Engineer: The target is a BPSL0067 family protein from Duganella, possibly just one domain of it: MEYRYKGSLAALENAAPVGDGGSVALVCHYAGAPATAVWRPGPRVLDALRVWPGTAIATFAAPTAGYTPMQGQCAALFLAAGPPDAEGRPSYIVILEQAPQQRIQPRIVRRYTPQQVKGLRLADCDNAEAYYLIR

The starting binder is a nanobody of 118 residues: QVQLVESGGGLVQAGGSLRLSCAASGSPFGPYNFGWYRQAPGKERELVAAIFVLFGLIYYADSVKGRFTISRDNAKNTVYLQMNSLKPEDTAVYYCAARSEETFADYWGQGTQVTVSS

Predicted starting complex, target first:
Amino acid sequence: MEYRYKGSLAALENAAPVGDGGSVALVCHYAGAPATAVWRPGPRVLDALRVWPGTAIATFAAPTAGYTPMQGQCAALFLAAGPPDAEGRPSYIVILEQAPQQRIQPRIVRRYTPQQVKGLRLADCDNAEAYYLIR
Amino acid sequence: QVQLVESGGGLVQAGGSLRLSCAASGSPFGPYNFGWYRQAPGKERELVAAIFVLFGLIYYADSVKGRFTISRDNAKNTVYLQMNSLKPEDTAVYYCAARSEETFADYWGQGTQVTVSS
Repeated sequence: MEYRYKGSLAALENAAPVGDGGSVALVCHYAGAPATAVWRPGPRVLDALRVWPGTAIATFAAPTAGYTPMQGQCAALFLAAGPPDAEGRPSYIVILEQAPQQRIQPRIVRRYTPQQVKGLRLADCDNAEAYYLIR
Repeated sequence: QVQLVESGGGLVQAGGSLRLSCAASGSPFGPYNFGWYRQAPGKERELVAAIFVLFGLIYYADSVKGRFTISRDNAKNTVYLQMNSLKPEDTAVYYCAARSEETFADYWGQGTQVTVSS
């Protein structure tokens, strides 16, 4: 089962945050995602054949049993993917996100290699490779 | 079917400037998400700059931030990359790529060489 916001995504730009202003509240409010305790990783966003705009996505630190709401982990609404690389995987994704004290806003999240993640000390939220559909 | 044609590459001295163009032609035209990529010899192709049409959202790689500017002329269906303060490490083949928001189809140009001499 996929959770998806089917309203106007453009109308959400710069809207006031919902709930506690955290990333989870965004997808629960707009996409109808359930409490995080029941979340499981679906397909990796970069490997999915098609991800519809408004689909709820989240980072999962590893193939674990669930989502861990901690620093560096997040949820978002998927907006788009960029052109693929030579292997057919998108080079970036575009997400709609919120954070405490911030308005709802879009962000481009590029793909990074494991070496780049380690060298730049990137959080999962900063790496397109870490995003999955929420099931 | 869409065709992407890059132009504006060439040889330039360090500190100089070049403006790359990526003209999109063909039918049907639709909204596209554009990216400029580059590939130096022996290295992987990397995203340099991107423009997401829905919000006018722009991304720059850290290595070019402040020096490169991506822009779009909708009337000409053309995306530009203004490259200022060029360095020898910017030497690469530069590619324009687009993804259609309507069809999810992907298009790549053939690339244009940029060479920055010291």

How does it sit?

Analyst: The structures here are models, and every effect on binding is a prediction drawn from them. Numbering is sequential along each chain, with no antibody scheme.

The binder's CDR2 covers a largely hydrophobic patch. Its F52 meets target L79, A80 and V94, while F55 reaches A10, E13, L79 and P106. Binder L57 and Y59 lie along the target strand from P106 to R110. In CDR3, A97, R99 and D106 meet the target's A81 to P84 stretch, and F104 rests against R50. The framework contributes too, with Y37 at target S91, L47 at Y92 and W108 at P83.

Engineer: What does F104H do in CDR3?

Analyst: Computed binding goes down. The phenylalanine lies against target R50, and histidine offers a smaller, more polar ring. The mutant cannot be placed reliably, so its contacts give no explanation.

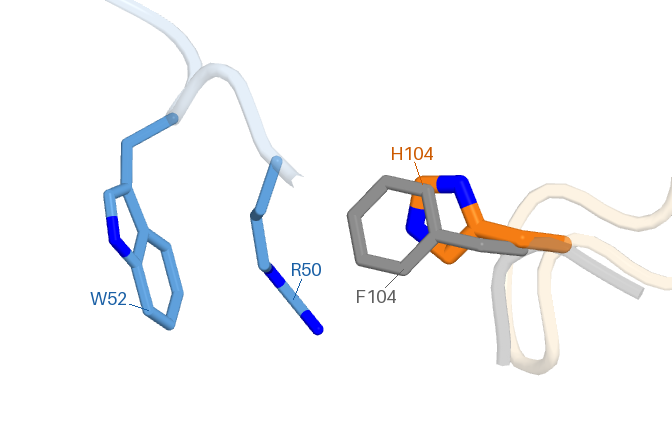
F104H near target R50 and W52, with the old side chain gray, the new one orange and target residues blue, as in all the close-ups. Throughout, dashed lines are the polar contacts of just the one model drawn; the discussion ignores those that don't recur across predictions.

Engineer: And R99T, in the same loop?

Analyst: That is predicted to be very harmful. The arginine runs along target A81, G82 and P83. Short, branched threonine probably cannot span that stretch, though the mutant's position is too uncertain to confirm it.

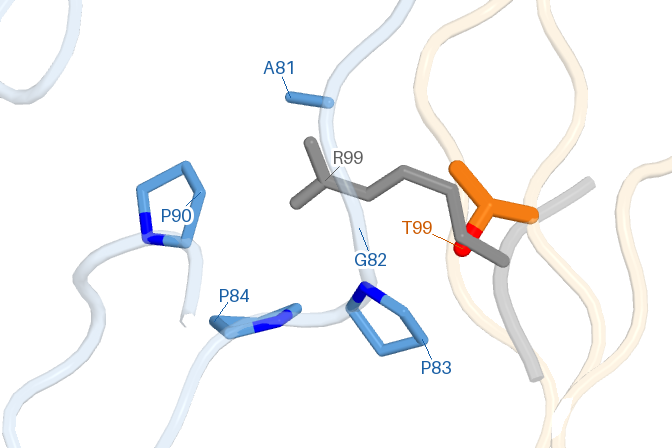
R99T beside target A81, G82, P83, P84 and P90.

Engineer: How does Y59F fare in CDR2?

Analyst: It lowers computed binding. The tyrosine sits against target I108 and R110, and the change removes only its hydroxyl. That suggests a polar tip is useful beside the arginine, but there is no trustworthy model of the mutant complex to check.

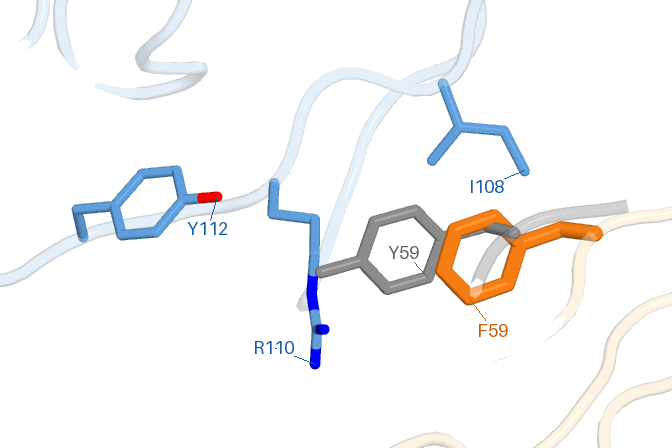
Y59F with target I108, R110 and Y112.

Engineer: What about L57F, also in CDR2?

Analyst: Computed binding goes up, and this mutant becomes the parent, the design that further changes build on. Leucine lies along target P106, R107 and I108, whereas phenylalanine touches V94 and P106. The larger ring plausibly fills the hydrophobic space between those two better.

The surroundings shift as well. Binder Y37 trades its contact with target S91 for a hydrogen bond to Y92, and binder L54 reaches P53. Binder F52 leaves L79 and takes over from A50 against target Y92.

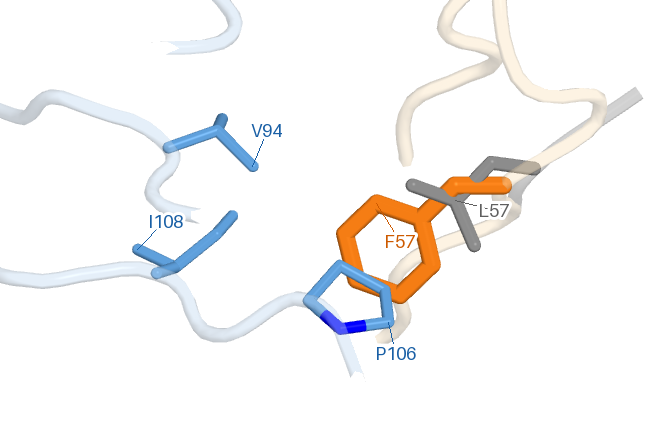
L57F with target V94, P106 and I108, the old binder laid onto the new pose.

Engineer: With F57 in place, what comes of F55Y?

Analyst: Computed binding falls sharply. In this parent, the CDR2 residue F55 nestles against target L9 and L79. A hydroxyl may be costly among leucines, which cannot replace its hydrogen bonds to water. That remains an inference, since the mutant has no dependable pose.

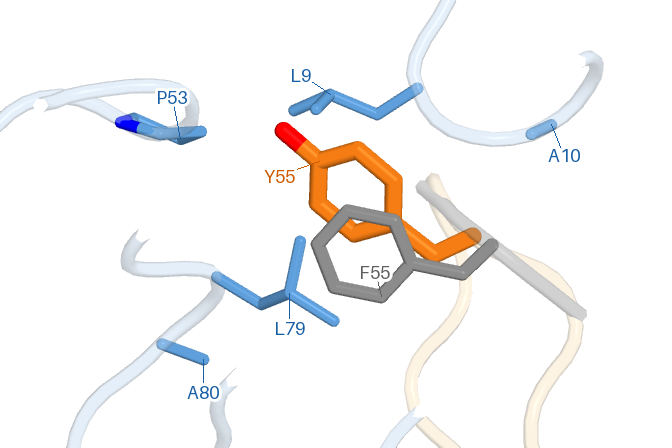
F55Y near target L9, A10, P53, L79 and A80, the mutant laid onto the earlier design's pose.

Engineer: And F55M at the same position?

Analyst: It is predicted to be harmless, with no clear gain, so the parent keeps F55. Methionine holds on to target L9 and L79 and also touches A10 and E13. A flexible, nonpolar chain apparently serves about as well as a ring here.

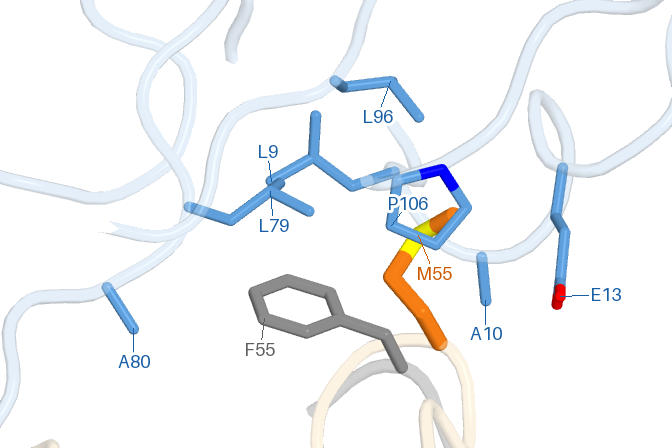
F55M among target L9, A10, E13, L79, A80, L96 and P106.

Engineer: What happens with E102D in CDR3?

Analyst: The change is predicted to be helpful and is carried forward. Glutamate only grazes target R50, and aspartate, with the same charge on a shorter chain, grazes R50 and W52. Such faint contacts do not explain the gain.

In CDR2, binder F55 picks up target A80 and the backbone of G56 forms a hydrogen bond to E13, while F52 loses Y92. The effect may therefore be indirect, through how the whole binder settles.

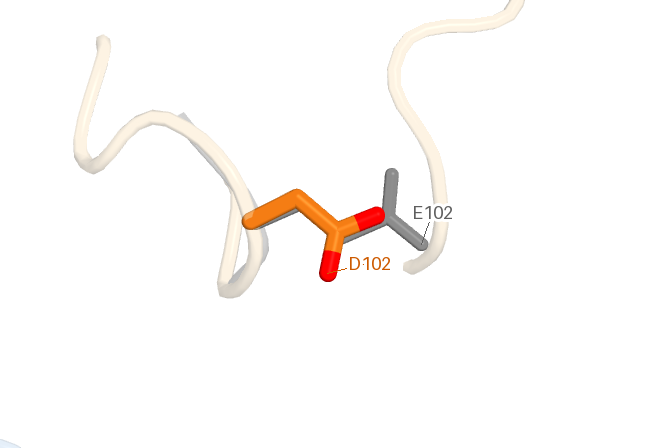
E102D, with no target residue close enough to be drawn.

Engineer: What about G56T in CDR2 together with D106A in CDR3?

Analyst: Together they raise computed binding, and both enter the parent. Threonine keeps the glycine's backbone hydrogen bond to target E13 and adds one from its side chain, a hydroxyl being a natural partner for a carboxylate. Binder D106 touches target P83 and P84, while alanine touches only P83 and removes a charge from beside those nonpolar rings. Binder R99 also gains a hydrogen bond to the backbone of target A81. Either change could help, and neither is tested alone.

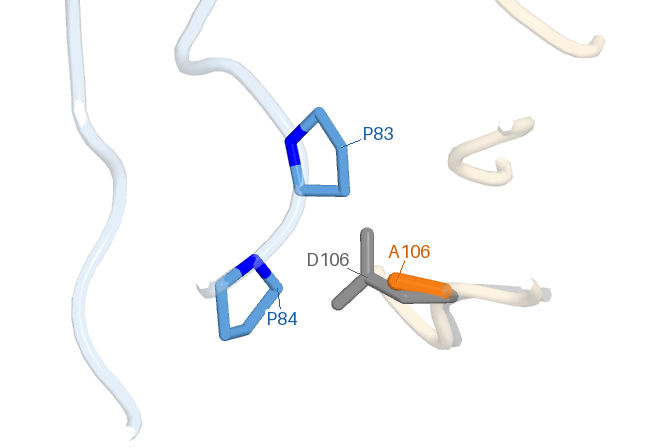
D106A beside target P83 and P84.

Engineer: How does F104H behave in this parent?

Analyst: Here it is predicted to be strongly harmful. F104 now spreads across target R50, V51 and W52, and histidine retains only R50. Binder W108 also loses a hydrogen bond to the backbone of target P84, although A106 gains contact with that proline. Histidine seems to give up the broad nonpolar contact without offering anything comparable in return.

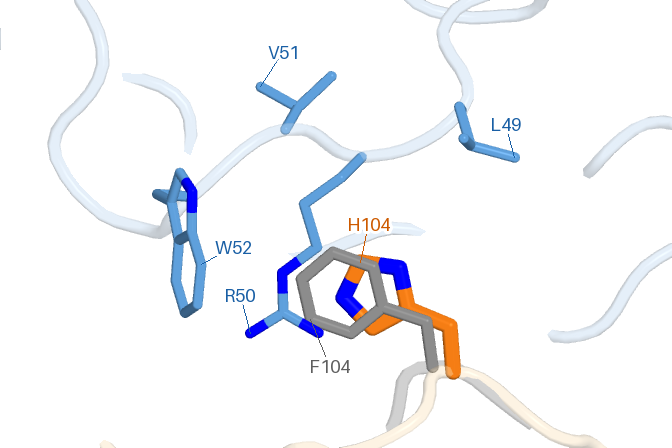
F104H with target L49, R50, V51 and W52.

Engineer: And F55Y on this background?

Analyst: Down goes computed binding. Phenylalanine here touches target L79, A80 and V94. Tyrosine lies against L9 and L79 instead, and hydrogen-bonds to the backbone of L79.

Elsewhere binder A106 gains target P84, but L54 leaves P53, and R99 and W108 lose their hydrogen bonds to the backbones of G82 and P84. Satisfying the hydroxyl may pull the binder out of its better seat, which fits a site that accepts nonpolar phenylalanine and methionine.

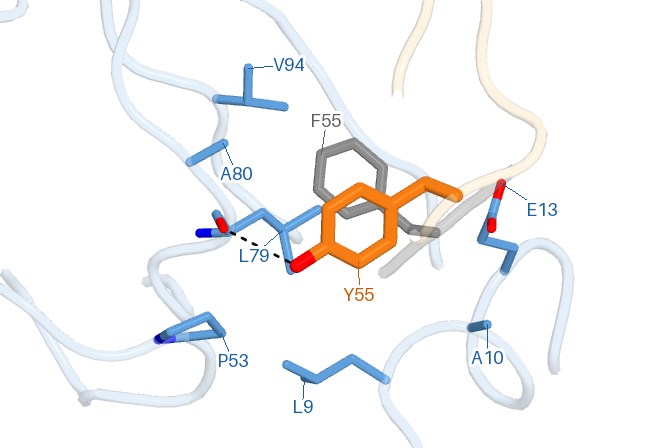
F55Y among target L9, A10, E13, P53, L79, A80 and V94.

Engineer: What does F57V do?

Analyst: It brings a steep drop in computed binding. Phenylalanine touches target V94 and P106, and its backbone hydrogen-bonds to E13. Valine loses V94 and that bond, lying along P106, R107 and I108 as leucine does.

Binder N33 gains contacts with target A81 and Y92, and A50 returns to Y92, but Y37, L54 and F55 lose P83, P53 and A80 respectively. Of the side chains tried at 57, only phenylalanine reaches V94, which probably explains its advantage.

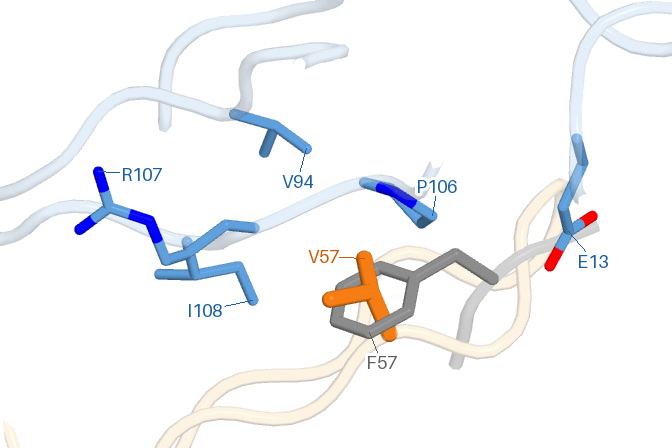
F57V with target E13, V94, P106, R107 and I108.

Engineer: What of N33H in CDR1 combined with A105D in CDR3?

Analyst: The pair is predicted to be very harmful. Residue 33 only brushes target A80 in either form, and residue 105 has no lasting contact with the target. Binder Y37 even gains a hydrogen bond to target Y92. The contacts do not account for the loss, and neither change can be singled out.

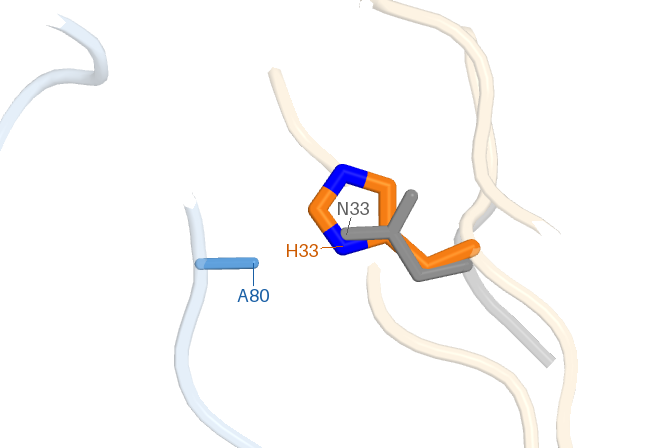
N33H near target A80.

Engineer: How about F104Q?

Analyst: Computed binding stays about level, and the parent keeps F104. Glutamine touches target R50 but gives up V51 and W52, much as histidine does. This time, however, the backbone of binder E101 gains a hydrogen bond to R50, while A97 loses target P83. The new bond may compensate. An aromatic ring is evidently not essential, and lost contact alone cannot explain the histidine results.

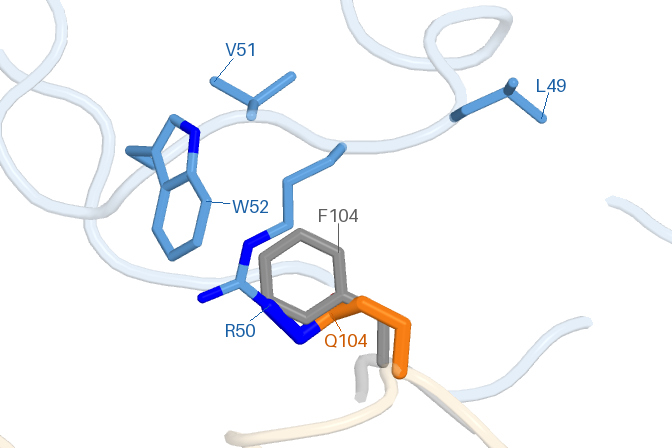
F104Q with target L49, R50, V51 and W52.

Engineer: And F52W with L54Y, both in CDR2?

Analyst: The combination is predicted to be harmless but no real help, so it is not kept. Tryptophan retains the phenylalanine's contact with target V94 and loses A80. Leucine rests on target P53, whereas tyrosine only skims L9, A10 and P53. Binder Y37 gains a hydrogen bond to Y92. The extra bulk seems to be accommodated without a snugger fit, though one change could be masking the other.

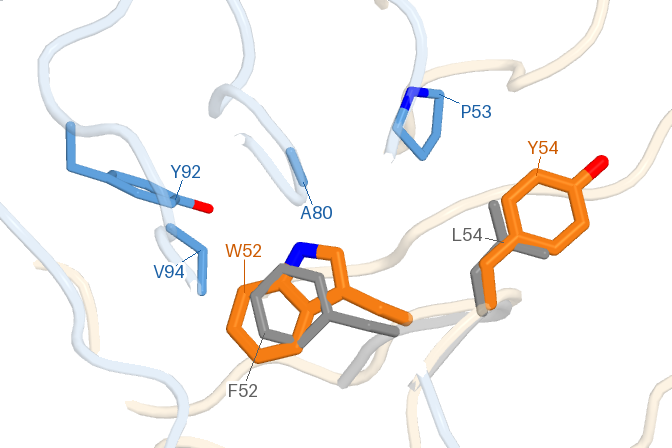
F52W and L54Y near target P53, A80, Y92 and V94.

Engineer: What does L54I do alone?

Analyst: Computed binding goes down a long way. Isoleucine loses target P53 and makes only glancing contact with A10. Its neighbors loosen too: binder F52 and F55 both leave target A80, and F57 leaves V94. Unlike leucine and tyrosine, isoleucine branches right next to the backbone, which may distort the loop that presents those rings.

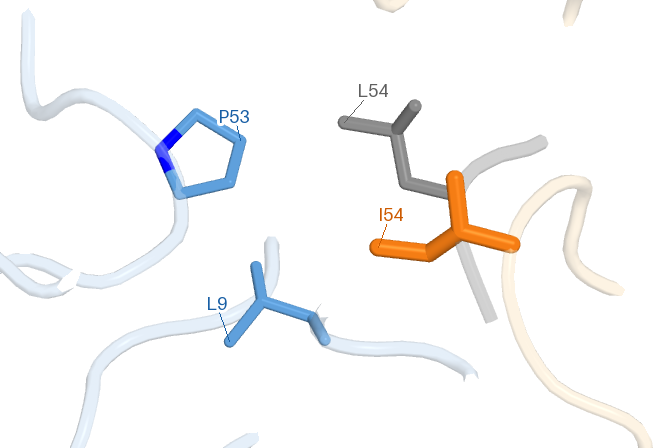
L54I with target L9 and P53.

Engineer: And Y59R?

Analyst: The prediction is that it is severely harmful. In this parent, tyrosine lies against target I108 and hydrogen-bonds to R110. Arginine keeps I108 but loses the bond, and brings a positive charge near another. Binder A106 also slips from target P83 to P84. Together with Y59F, this suggests the position benefits from a group that can accept a hydrogen bond from R110.

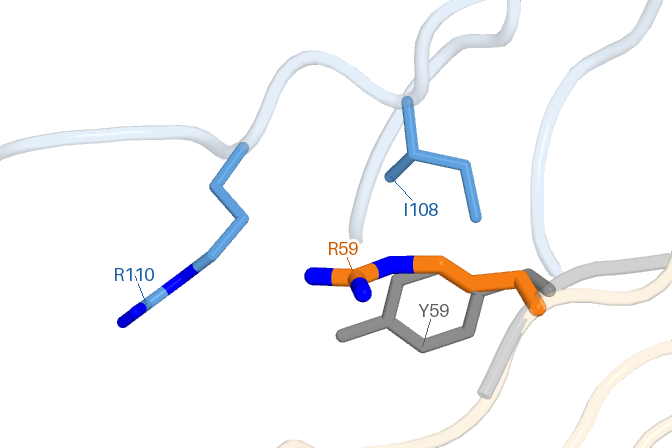
Y59R with target I108 and R110.

Engineer: Which design comes out best overall?

Analyst: The one carrying G56T, L57F, E102D and D106A. Its computed binding is far above the start, and its interface is modeled with confidence.

Its sequence is: QVQLVESGGGLVQAGGSLRLSCAASGSPFGPYNFGWYRQAPGKERELVAAIFVLFTFIYYADSVKGRFTISRDNAKNTVYLQMNSLKPEDTAVYYCAARSEDTFAAYWGQGTQVTVSS

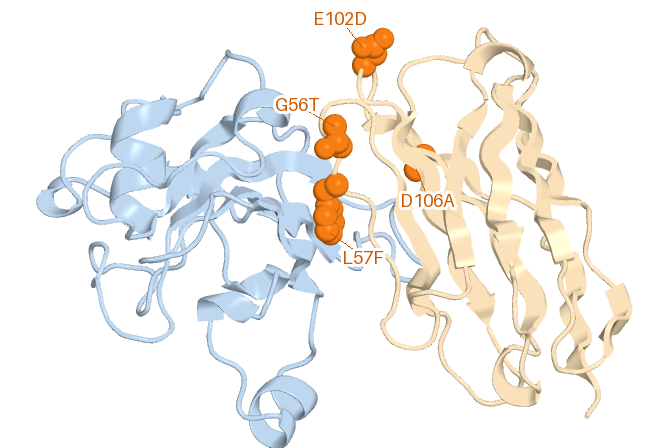
The whole final complex, with the target pale blue, the binder pale orange and the side chains that differ from the start as orange spheres.

Engineer: So what does this target want from a binder?

Analyst: The predictions favor a hydrophobic CDR2 over target L79, A80, V94 and P106. That means an aromatic at binder 52, phenylalanine or methionine at 55, and phenylalanine at 57, with leucine at 54 against target P53. Polar partners belong at the edges: Y59 for target R110, and T56 for E13, though T56 is supported only jointly with A106.

The target's A81 to P84 stretch favors a long arginine at binder 99 to bond with its backbone, while Y37, A97, A106 and W108 surround P83. Framework L47 covers target Y92. Near target R50, binder 104 can be phenylalanine or glutamine, and aspartate is preferred to glutamate at 102.

The predictions argue against isoleucine at 54, tyrosine at 55, smaller aliphatic side chains at 57, phenylalanine or arginine at 59, threonine at 99, histidine at 104, and N33H paired with A105D.